# Reading sequence changes in a minibinder against a GrpB family protein

The target is a GrpB family protein from Dikarya.

Target sequence: MKVAIQPYDPDWPLKFREIQAQLFDILHKVDIISIEHVGSTSIPSLMAKPVLDIDIIIPISSLEAARSALKGAKYYDCGEMNVPGRFAFRQPGYGKLDAAHGRGRNGELRYNTYLMIQGCVALRNHLDAKRVLLENQDLREEYASVKNKLKETEFENIGQYASGKTDILCKILRTAGWSEEDLDPVIKANS

Starting binder: MNELFRLLIAIIKYLEDVEDKTPRQRRALREVQAEVKDLVRRNPDGNFDGYDAFIERLIKRLIPVFFPDDTFLDVFDYFFNTFD

Predicted complex (target, then binder):
Amino acid sequence: MKVAIQPYDPDWPLKFREIQAQLFDILHKVDIISIEHVGSTSIPSLMAKPVLDIDIIIPISSLEAARSALKGAKYYDCGEMNVPGRFAFRQPGYGKLDAAHGRGRNGELRYNTYLMIQGCVALRNHLDAKRVLLENQDLREEYASVKNKLKETEFENIGQYASGKTDILCKILRTAGWSEEDLDPVIKANS
Amino acid sequence: MNELFRLLIAIIKYLEDVEDKTPRQRRALREVQAEVKDLVRRNPDGNFDGYDAFIERLIKRLIPVFFPDDTFLDVFDYFFNTFD
Repeated sequence: MKVAIQPYDPDWPLKFREIQAQLFDILHKVDIISIEHVGSTSIPSLMAKPVLDIDIIIPISSLEAARSALKGAKYYDCGEMNVPGRFAFRQPGYGKLDAAHGRGRNGELRYNTYLMIQGCVALRNHLDAKRVLLENQDLREEYASVKNKLKETEFENIGQYASGKTDILCKILRTAGWSEEDLDPVIKANS
Repeated sequence: MNELFRLLIAIIKYLEDVEDKTPRQRRALREVQAEVKDLVRRNPDGNFDGYDAFIERLIKRLIPVFFPDDTFLDVFDYFFNTFD
């Protein structure tokens, strides 16, 4: 099993803006806070899988209206998947088992879409990690080094992969100011 | 709590409500569910230290049957709130 990581593509922010515009249109009758580009593809000069991650931030009162609007636009609702406050969706044309891996069946860009309840730990994780990585070149380089090592790891040891991902995420979040108590829900959700 | 065990349980829960499973998918899920039930019965304190290789084997029996391309890392990242 191999990790598909490539150099940062400066087209990723442009593609995000196209998707963001479409999501704003889909959600035009729903009260939403913002739509954010997150994950490694949102960090210039960072190696990443060519799969965008998108957080739609909402007040809890908007949850069911937002879910209905996305389903009406043919997004597949995967639910929380054991991550409280994060509702995952497959982009149109893809179902529950169609994990975003590389280019789609017709060469289109793949992306993960999340409805994020304002204030949830999962959202704080995404935003604080992005902020730290944008601000900290040494940590970006360390994160890239860890991802390179994991890219070359044979998949006889899922535990080694899981540990390596959790360890670097925790280091990033500690740099953002998370206490060990704050990290416990993240460790449980990512472990 | 064993990290791989949590992943296995999350995967099982996600796969349980997949509609129109093939006979191969149904058999694989049923067999893994039975193995998990047996593991839990044999370890009533909930401590699964030392079972990582066994749990990994159960995960590897499910992933290729439901996700036939080489997407395990994408499945892993999707079940956990990673930054990637």

All structures and binding effects described here are inferred by computation, not measured.

## E56D, K60R and F72E

If we swap in E56D, K60R and F72E, does the binder hold onto the target any differently?

Prediction: Not really. The starting design remains the baseline, the best design so far. In binder helix 3, the shorter D56 keeps the hydrogen bond to the target's I158 backbone but no longer rests against that residue. Binder R60 also leaves target I158, only grazing F155, while E72 in helix 4 still touches I158. This area seems to tolerate varied side chains.

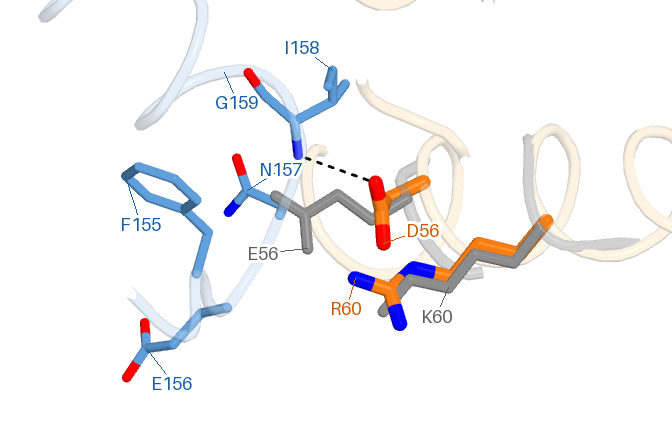
E56D and K60R by target F155, N157 and I158, with old side chains gray, new ones orange and target residues blue. Here and below, any dashes link polar atoms that lie close in one sampled model; only those that persist from model to model count as bonds in the text.

## L4M and Y78F

What do L4M and Y78F do to binding?

Prediction: They enhance it, and both enter the baseline. In binder helix 1, M4 meets target I158 as leucine does. In helix 4, F78 keeps the tyrosine's contacts with target M81, A88, R90 and Y114, retains its backbone hydrogen bond to R86, and adds C78. Dropping the hydroxyl may suit this partly nonpolar pocket, although the gain cannot be assigned to either change alone.

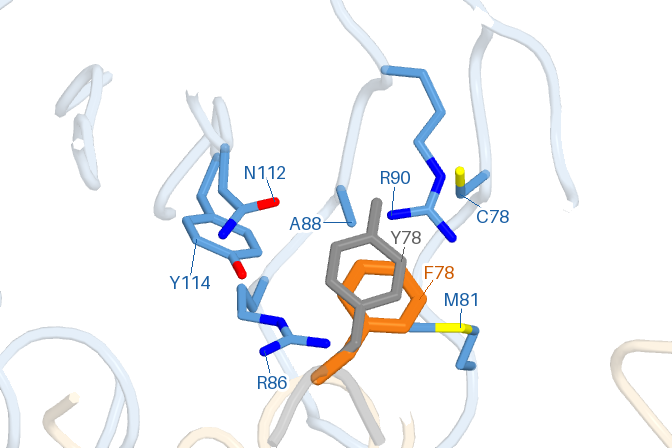
Y78F among target C78, M81, R86, A88, R90 and Y114.

## E56D and D84F

What do E56D and D84F do to the binder's affinity?

Prediction: Nothing meaningful, so the baseline stands. Binder D56 again keeps its hydrogen bond to target I158. At the end of the binder's tail, F84 trades hydrogen bonds with target S40 and a salt bridge with K49 for a largely nonpolar patch including I43, A129, L133 and Y143. The pose shifts, and binder D74 and D77 form salt bridges with target K151. These gains may offset the losses.

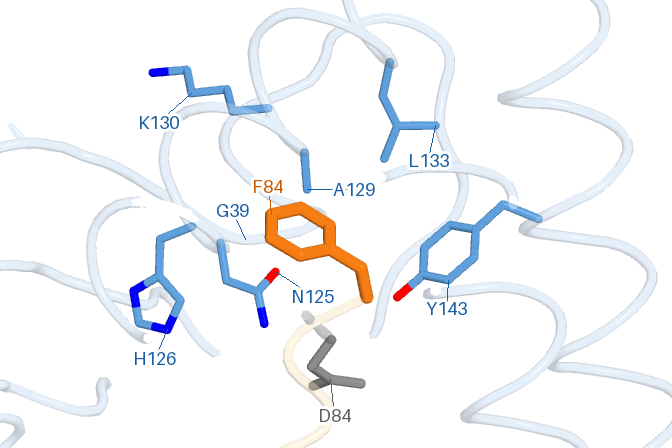
D84F near target G39, A129, K130, L133 and Y143.

## D74Y, F79Q and N81Q

Do D74Y, F79Q and N81Q make a better, worse or equivalent binder?

Prediction: A far worse binder, and none is kept. In binder helix 4, Y74 gives up the salt bridge with target K49 while bonding to the K2 and A4 backbones, and Q79 sits more firmly against target M81. In the tail, Q81 loses the asparagine's hydrogen bonds to target R86, H126 and A122. Glutamine's extra carbon may spoil that geometry, though the lost charge at binder position 74 could matter as much.

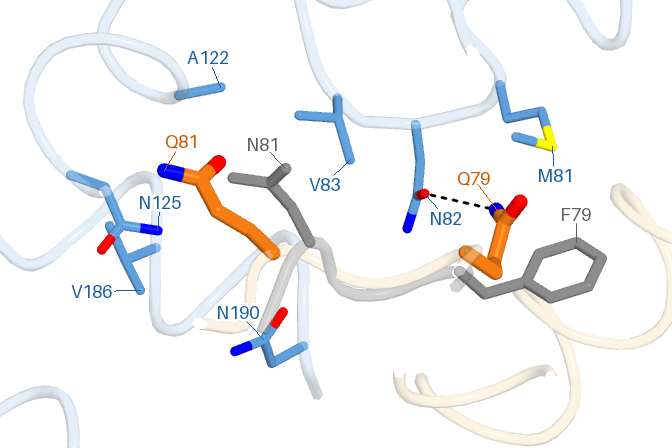
N81Q and F79Q with target M81, V83, A122, V186 and N190.

## E3R, F72L and F78Y

With E3R, F72L and F78Y swapped in, does the binder's hold change?

Prediction: Yes, it loosens, and the baseline stays. Binder R3 in helix 1 adds hydrogen bonds to the target's N190 and S191 backbones, while L72 keeps target I158 but loses M1. Binder Y78 loses target C78, A88, R90 and Y114, resting against M81 and A99. Leaving the pocket is a plausible cost, but tyrosine occupies it in the starting design, so the hydroxyl alone is an incomplete explanation.

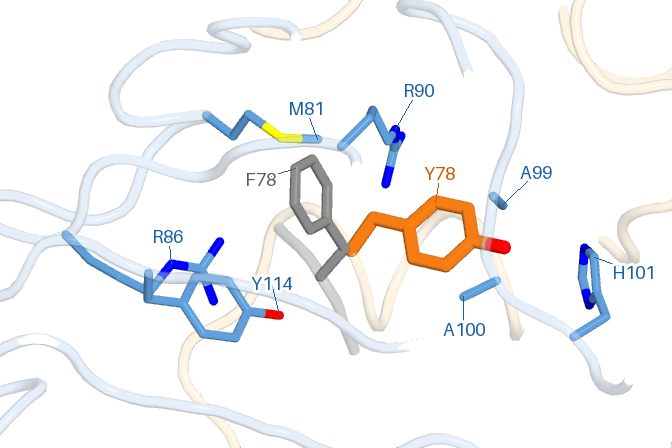
F78Y with target M81, R86, R90, A99 and Y114.

## T82G and D84F

How do T82G and D84F affect binding?

Prediction: They impair it and are set aside. In the binder's tail, T82 leans on target L169, whereas glycine only brushes A122, N125 and H126. Binder F84 again exchanges polar links for the patch around target L133. The pose shifts, and binder F78 loses its hydrogen bond to target R86. Since D84F also appears in a neutral variant, glycine's flexibility or the combination may be responsible.

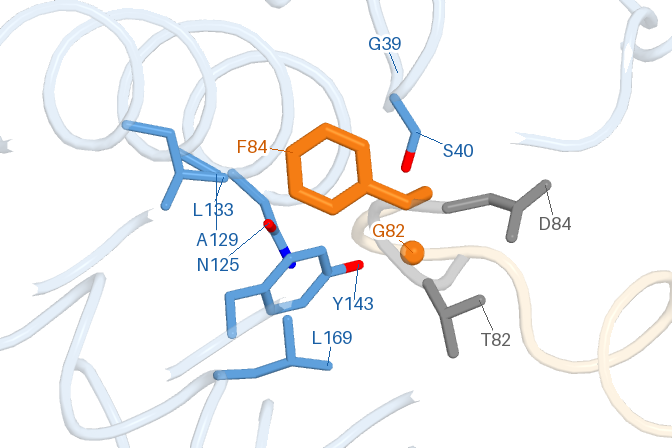
D84F and T82G near target S40, N125, L133, Y143 and L169.

## M4V, R6L and D17Y

What happens to affinity with M4V, R6L and D17Y?

Prediction: It falls, leaving the baseline in place. In binder helix 1, the shorter V4 no longer reaches target I158, and L6 cannot replace the arginine's hydrogen bond to the target's K188 backbone. In the following loop, Y17 merely skims target K96, with which aspartate forms a salt bridge. Each change removes an interaction, so all could contribute.

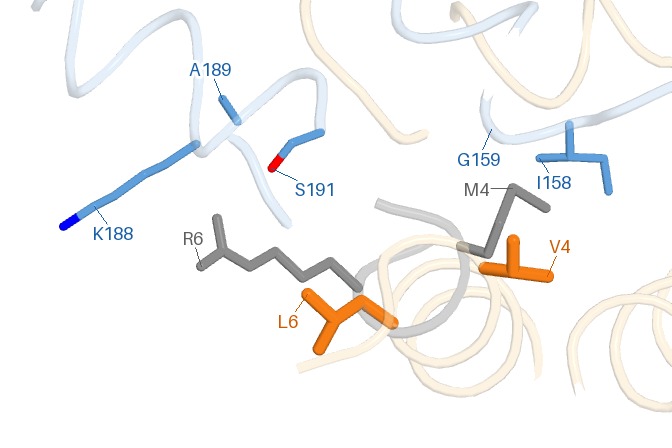
M4V and R6L by target I158, G159 and K188.

## D17E and E56N

Is the variant with D17E and E56N better, worse or equivalent?

Prediction: Equivalent, and it is not carried forward. Binder E17 preserves the negative charge and the salt bridge with target K96. Binder N56 leaves target N157 and I158 but bonds to the E156 backbone. Both positions keep a polar partner, which may explain the steady result.

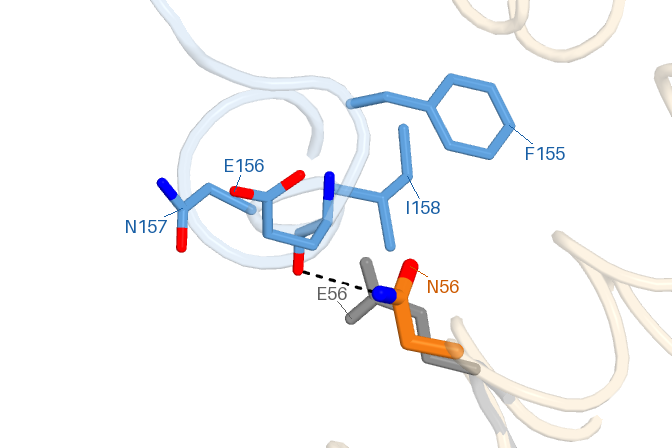
E56N beside target E156, N157 and I158.

## F72L, L73Y and F80M

Does swapping in F72L, L73Y and F80M alter the binder's hold?

Prediction: Not really, and the baseline is unchanged. All three sit in binder helix 4. L72 keeps target I158 but loses M1, Y73 keeps target Y161 while trading M1 and V3 for F155, and M80 keeps target A189 but loses N190. The replacements remain bulky and largely nonpolar, which is apparently enough here.

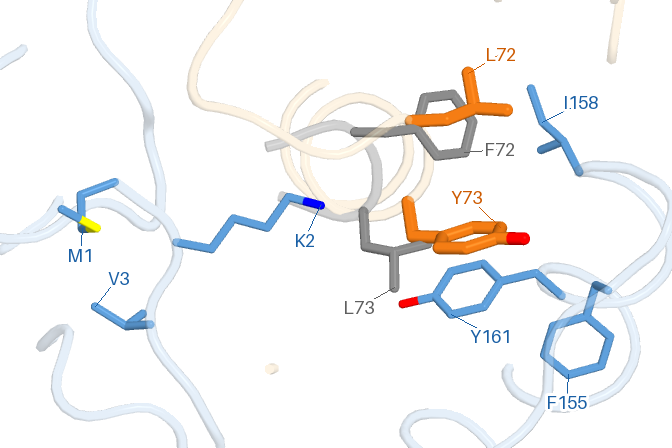
L73Y and F72L with target M1, V3, F155, I158 and Y161.

## E56D, L73E and F83L

What effect do E56D, L73E and F83L have on binding?

Prediction: They enhance it, and this variant becomes the baseline. In the binder's tail, L83 leaves target I43, A129, K130 and L133 for V38, D53 and Y114, retaining G39 and H126. Its neighbor D84 gains a hydrogen bond to the target's K49 backbone. Binder E73 keeps target Y161 but loses M1 and V3, and binder D56 preserves its bond to target I158. Because E56D also occurs in neutral variants, a better-seated tail is an appealing explanation, but F83L is not tested alone.

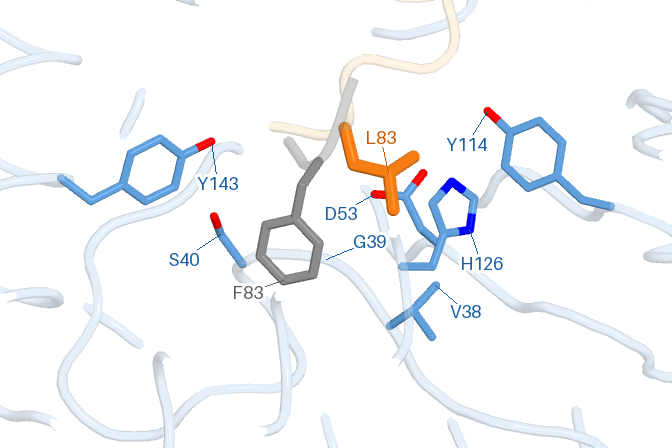
F83L among target V38, G39, D53, Y114 and H126.

## M1L, E3V and F72Q

What do M1L, E3V and F72Q do to affinity for the target?

Prediction: They raise it, and all join the baseline. Whereas binder E3 touches only target S191, V3 nestles against A162, N190 and S191 and forms a backbone-to-backbone hydrogen bond with S191. Nearby, binder R6 gains a bond to target A189. Binder position 1, previously free, now grazes target S191, and Q72 firms up a marginal contact with target I158. Compact, uncharged valine may help helix 1 settle against the end of the target chain, although the other changes could share the credit.

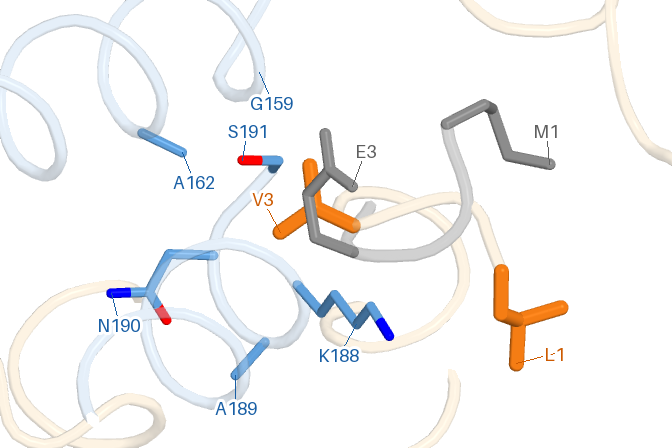
E3V and M1L near target A162, A189, N190 and S191.

## D69L, D74T and F79Y

Do D69L, D74T and F79Y leave the binder better, worse or equivalent?

Prediction: Far worse, so the baseline stays. In the binder loop before helix 4, L69 loses the hydrogen bond to the target's M1 backbone and finds no stable partner. Binder T74 bonds to target H101 but lacks the K49 salt bridge. Binder Y79 moves from target M81 to Y161 and A162, suggesting a rearranged interface. As with D74Y, losing this acid accompanies a large predicted drop, without being isolated as its cause.

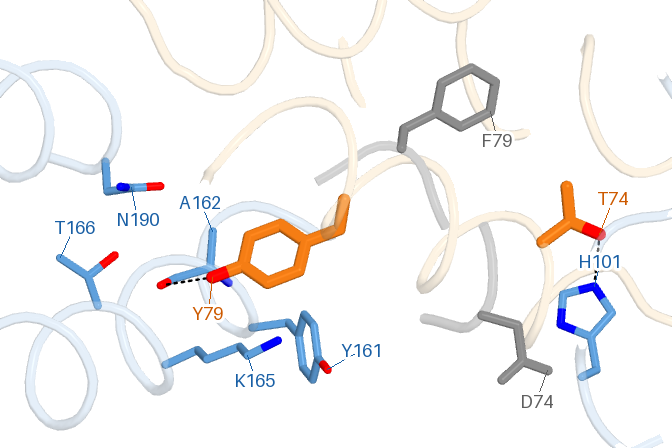
F79Y and D74T with target H101, Y161 and A162, the old binder overlaid on the new pose.

## G50D, F76Y and D84F

If we introduce G50D, F76Y and D84F, does the binder hold on any differently?

Prediction: Yes, its hold weakens, and the changes are dropped. Binder loop position 50 makes no lasting target contact in either form. In helix 4, Y76 keeps target I158, Y161 and A162 but loses N190. Binder F84 reaches the patch around target L133 at the expense of hydrogen bonds to S40 and K49 and a salt bridge with K147. The new packing may not repay those losses in this setting.

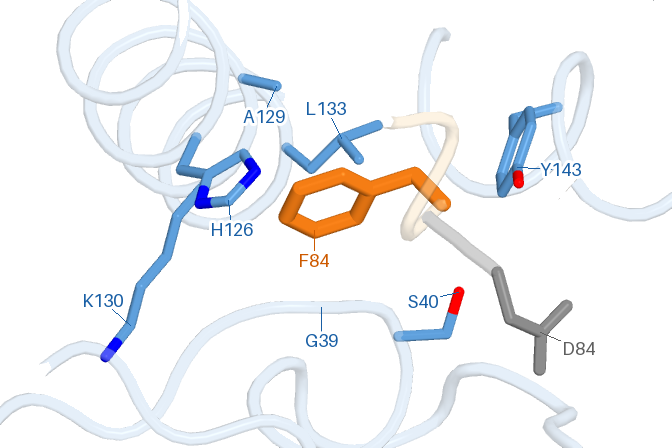
D84F beside target S40, A129, K130, L133 and Y143.

## Y14Q, F67M and D84Q

How does binding respond to Y14Q, F67M and D84Q?

Prediction: It is greatly impaired, and the baseline stands. In binder helix 1, Q14 still meets target M81 and K96 but loses C78. Binder loop residue M67 keeps the contact with target L97. Binder Q84 abandons target S40, K49 and K147 for D53 and Y114. Losing the tail's polar network, the ring at position 14, or both could account for the drop.

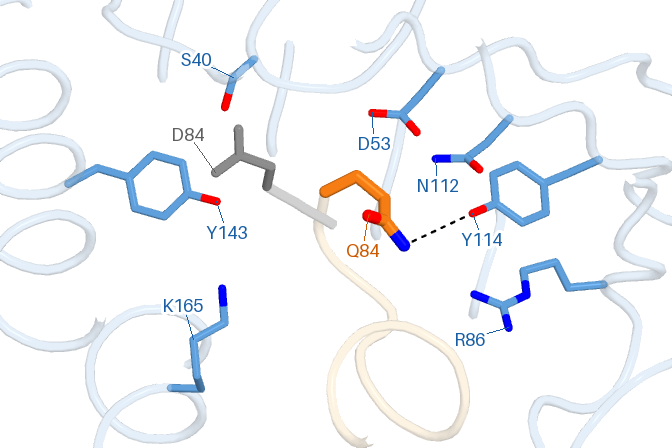
D84Q with target S40, D53 and Y114.

## R6F, E73K and L83D

What do R6F, E73K and L83D do to the binder's affinity?

Prediction: They lower it, and none is adopted. Binder F6 loses the hydrogen bond to target A189 and touches N82 instead. Binder K73 leaves target I158 but bonds to the L150, K151 and T153 backbones. Binder D83 gains hydrogen bonds to target S40 and a salt bridge with K147, yet gives up the leucine's packing against V38, Y114 and H126 and sits near the negatively charged D53. Repulsion and lost packing may outweigh the added polar bonds.

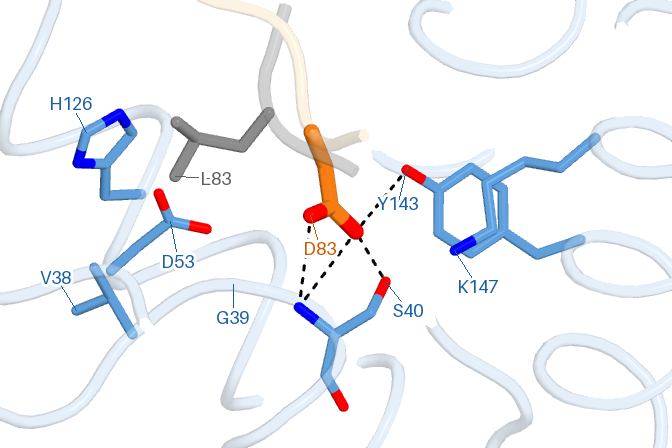
L83D among target V38, S40, D53, Y143 and K147.

## The resulting design

The best design overall carries M1L, E3V, L4M, E56D, F72Q, L73E, Y78F and F83L. It is predicted to be a far better binder than the starting design, and its interface is modelled with confidence.

Final binder: LNVMFRLLIAIIKYLEDVEDKTPRQRRALREVQAEVKDLVRRNPDGNFDGYDAFIDRLIKRLIPVFFPDDTQEDVFDFFFNTLD

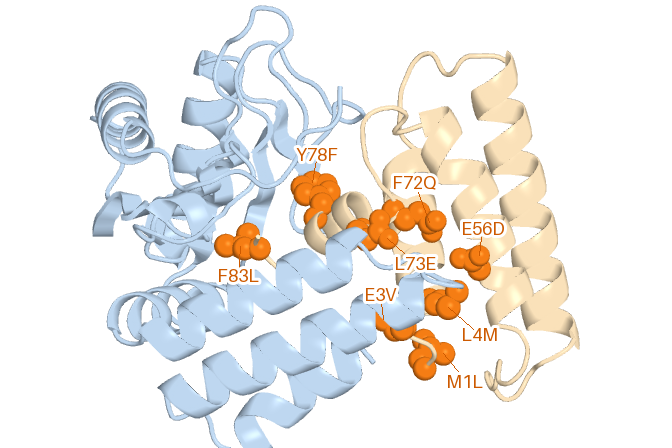
The whole final complex, with the target pale blue, the binder pale orange and side chains that differ from the start as orange spheres.

## What this target wants from a binder

Because the changes come in groups, preferences at single positions are inferences. For packing, the predictions favor phenylalanine at binder position 78, against target C78, M81, A88 and R90, and leucine at 83, against target V38, Y114 and H126. In binder helix 1, they favor compact valine at 3 near target S191, a nonpolar side chain at 4 long enough to reach target I158, and tyrosine at 14 beside target M81 and K96.

For polar interactions, the predictions favor keeping binder D74 paired with target K49, binder N81 with target R86 and H126, binder D84 with target S40, K49 and K147, and binder R6 with the target backbone near A189. Binder positions 56, 72 and 73 appear more forgiving.

The predictions argue most strongly against variants that remove the acid at binder position 74 or put glutamine at 81 or 84. They also disfavor variants with glycine at 82 or an acid at 83 near target D53. Phenylalanine at binder position 84 finds nonpolar partners, but no variant carrying it improves predicted binding.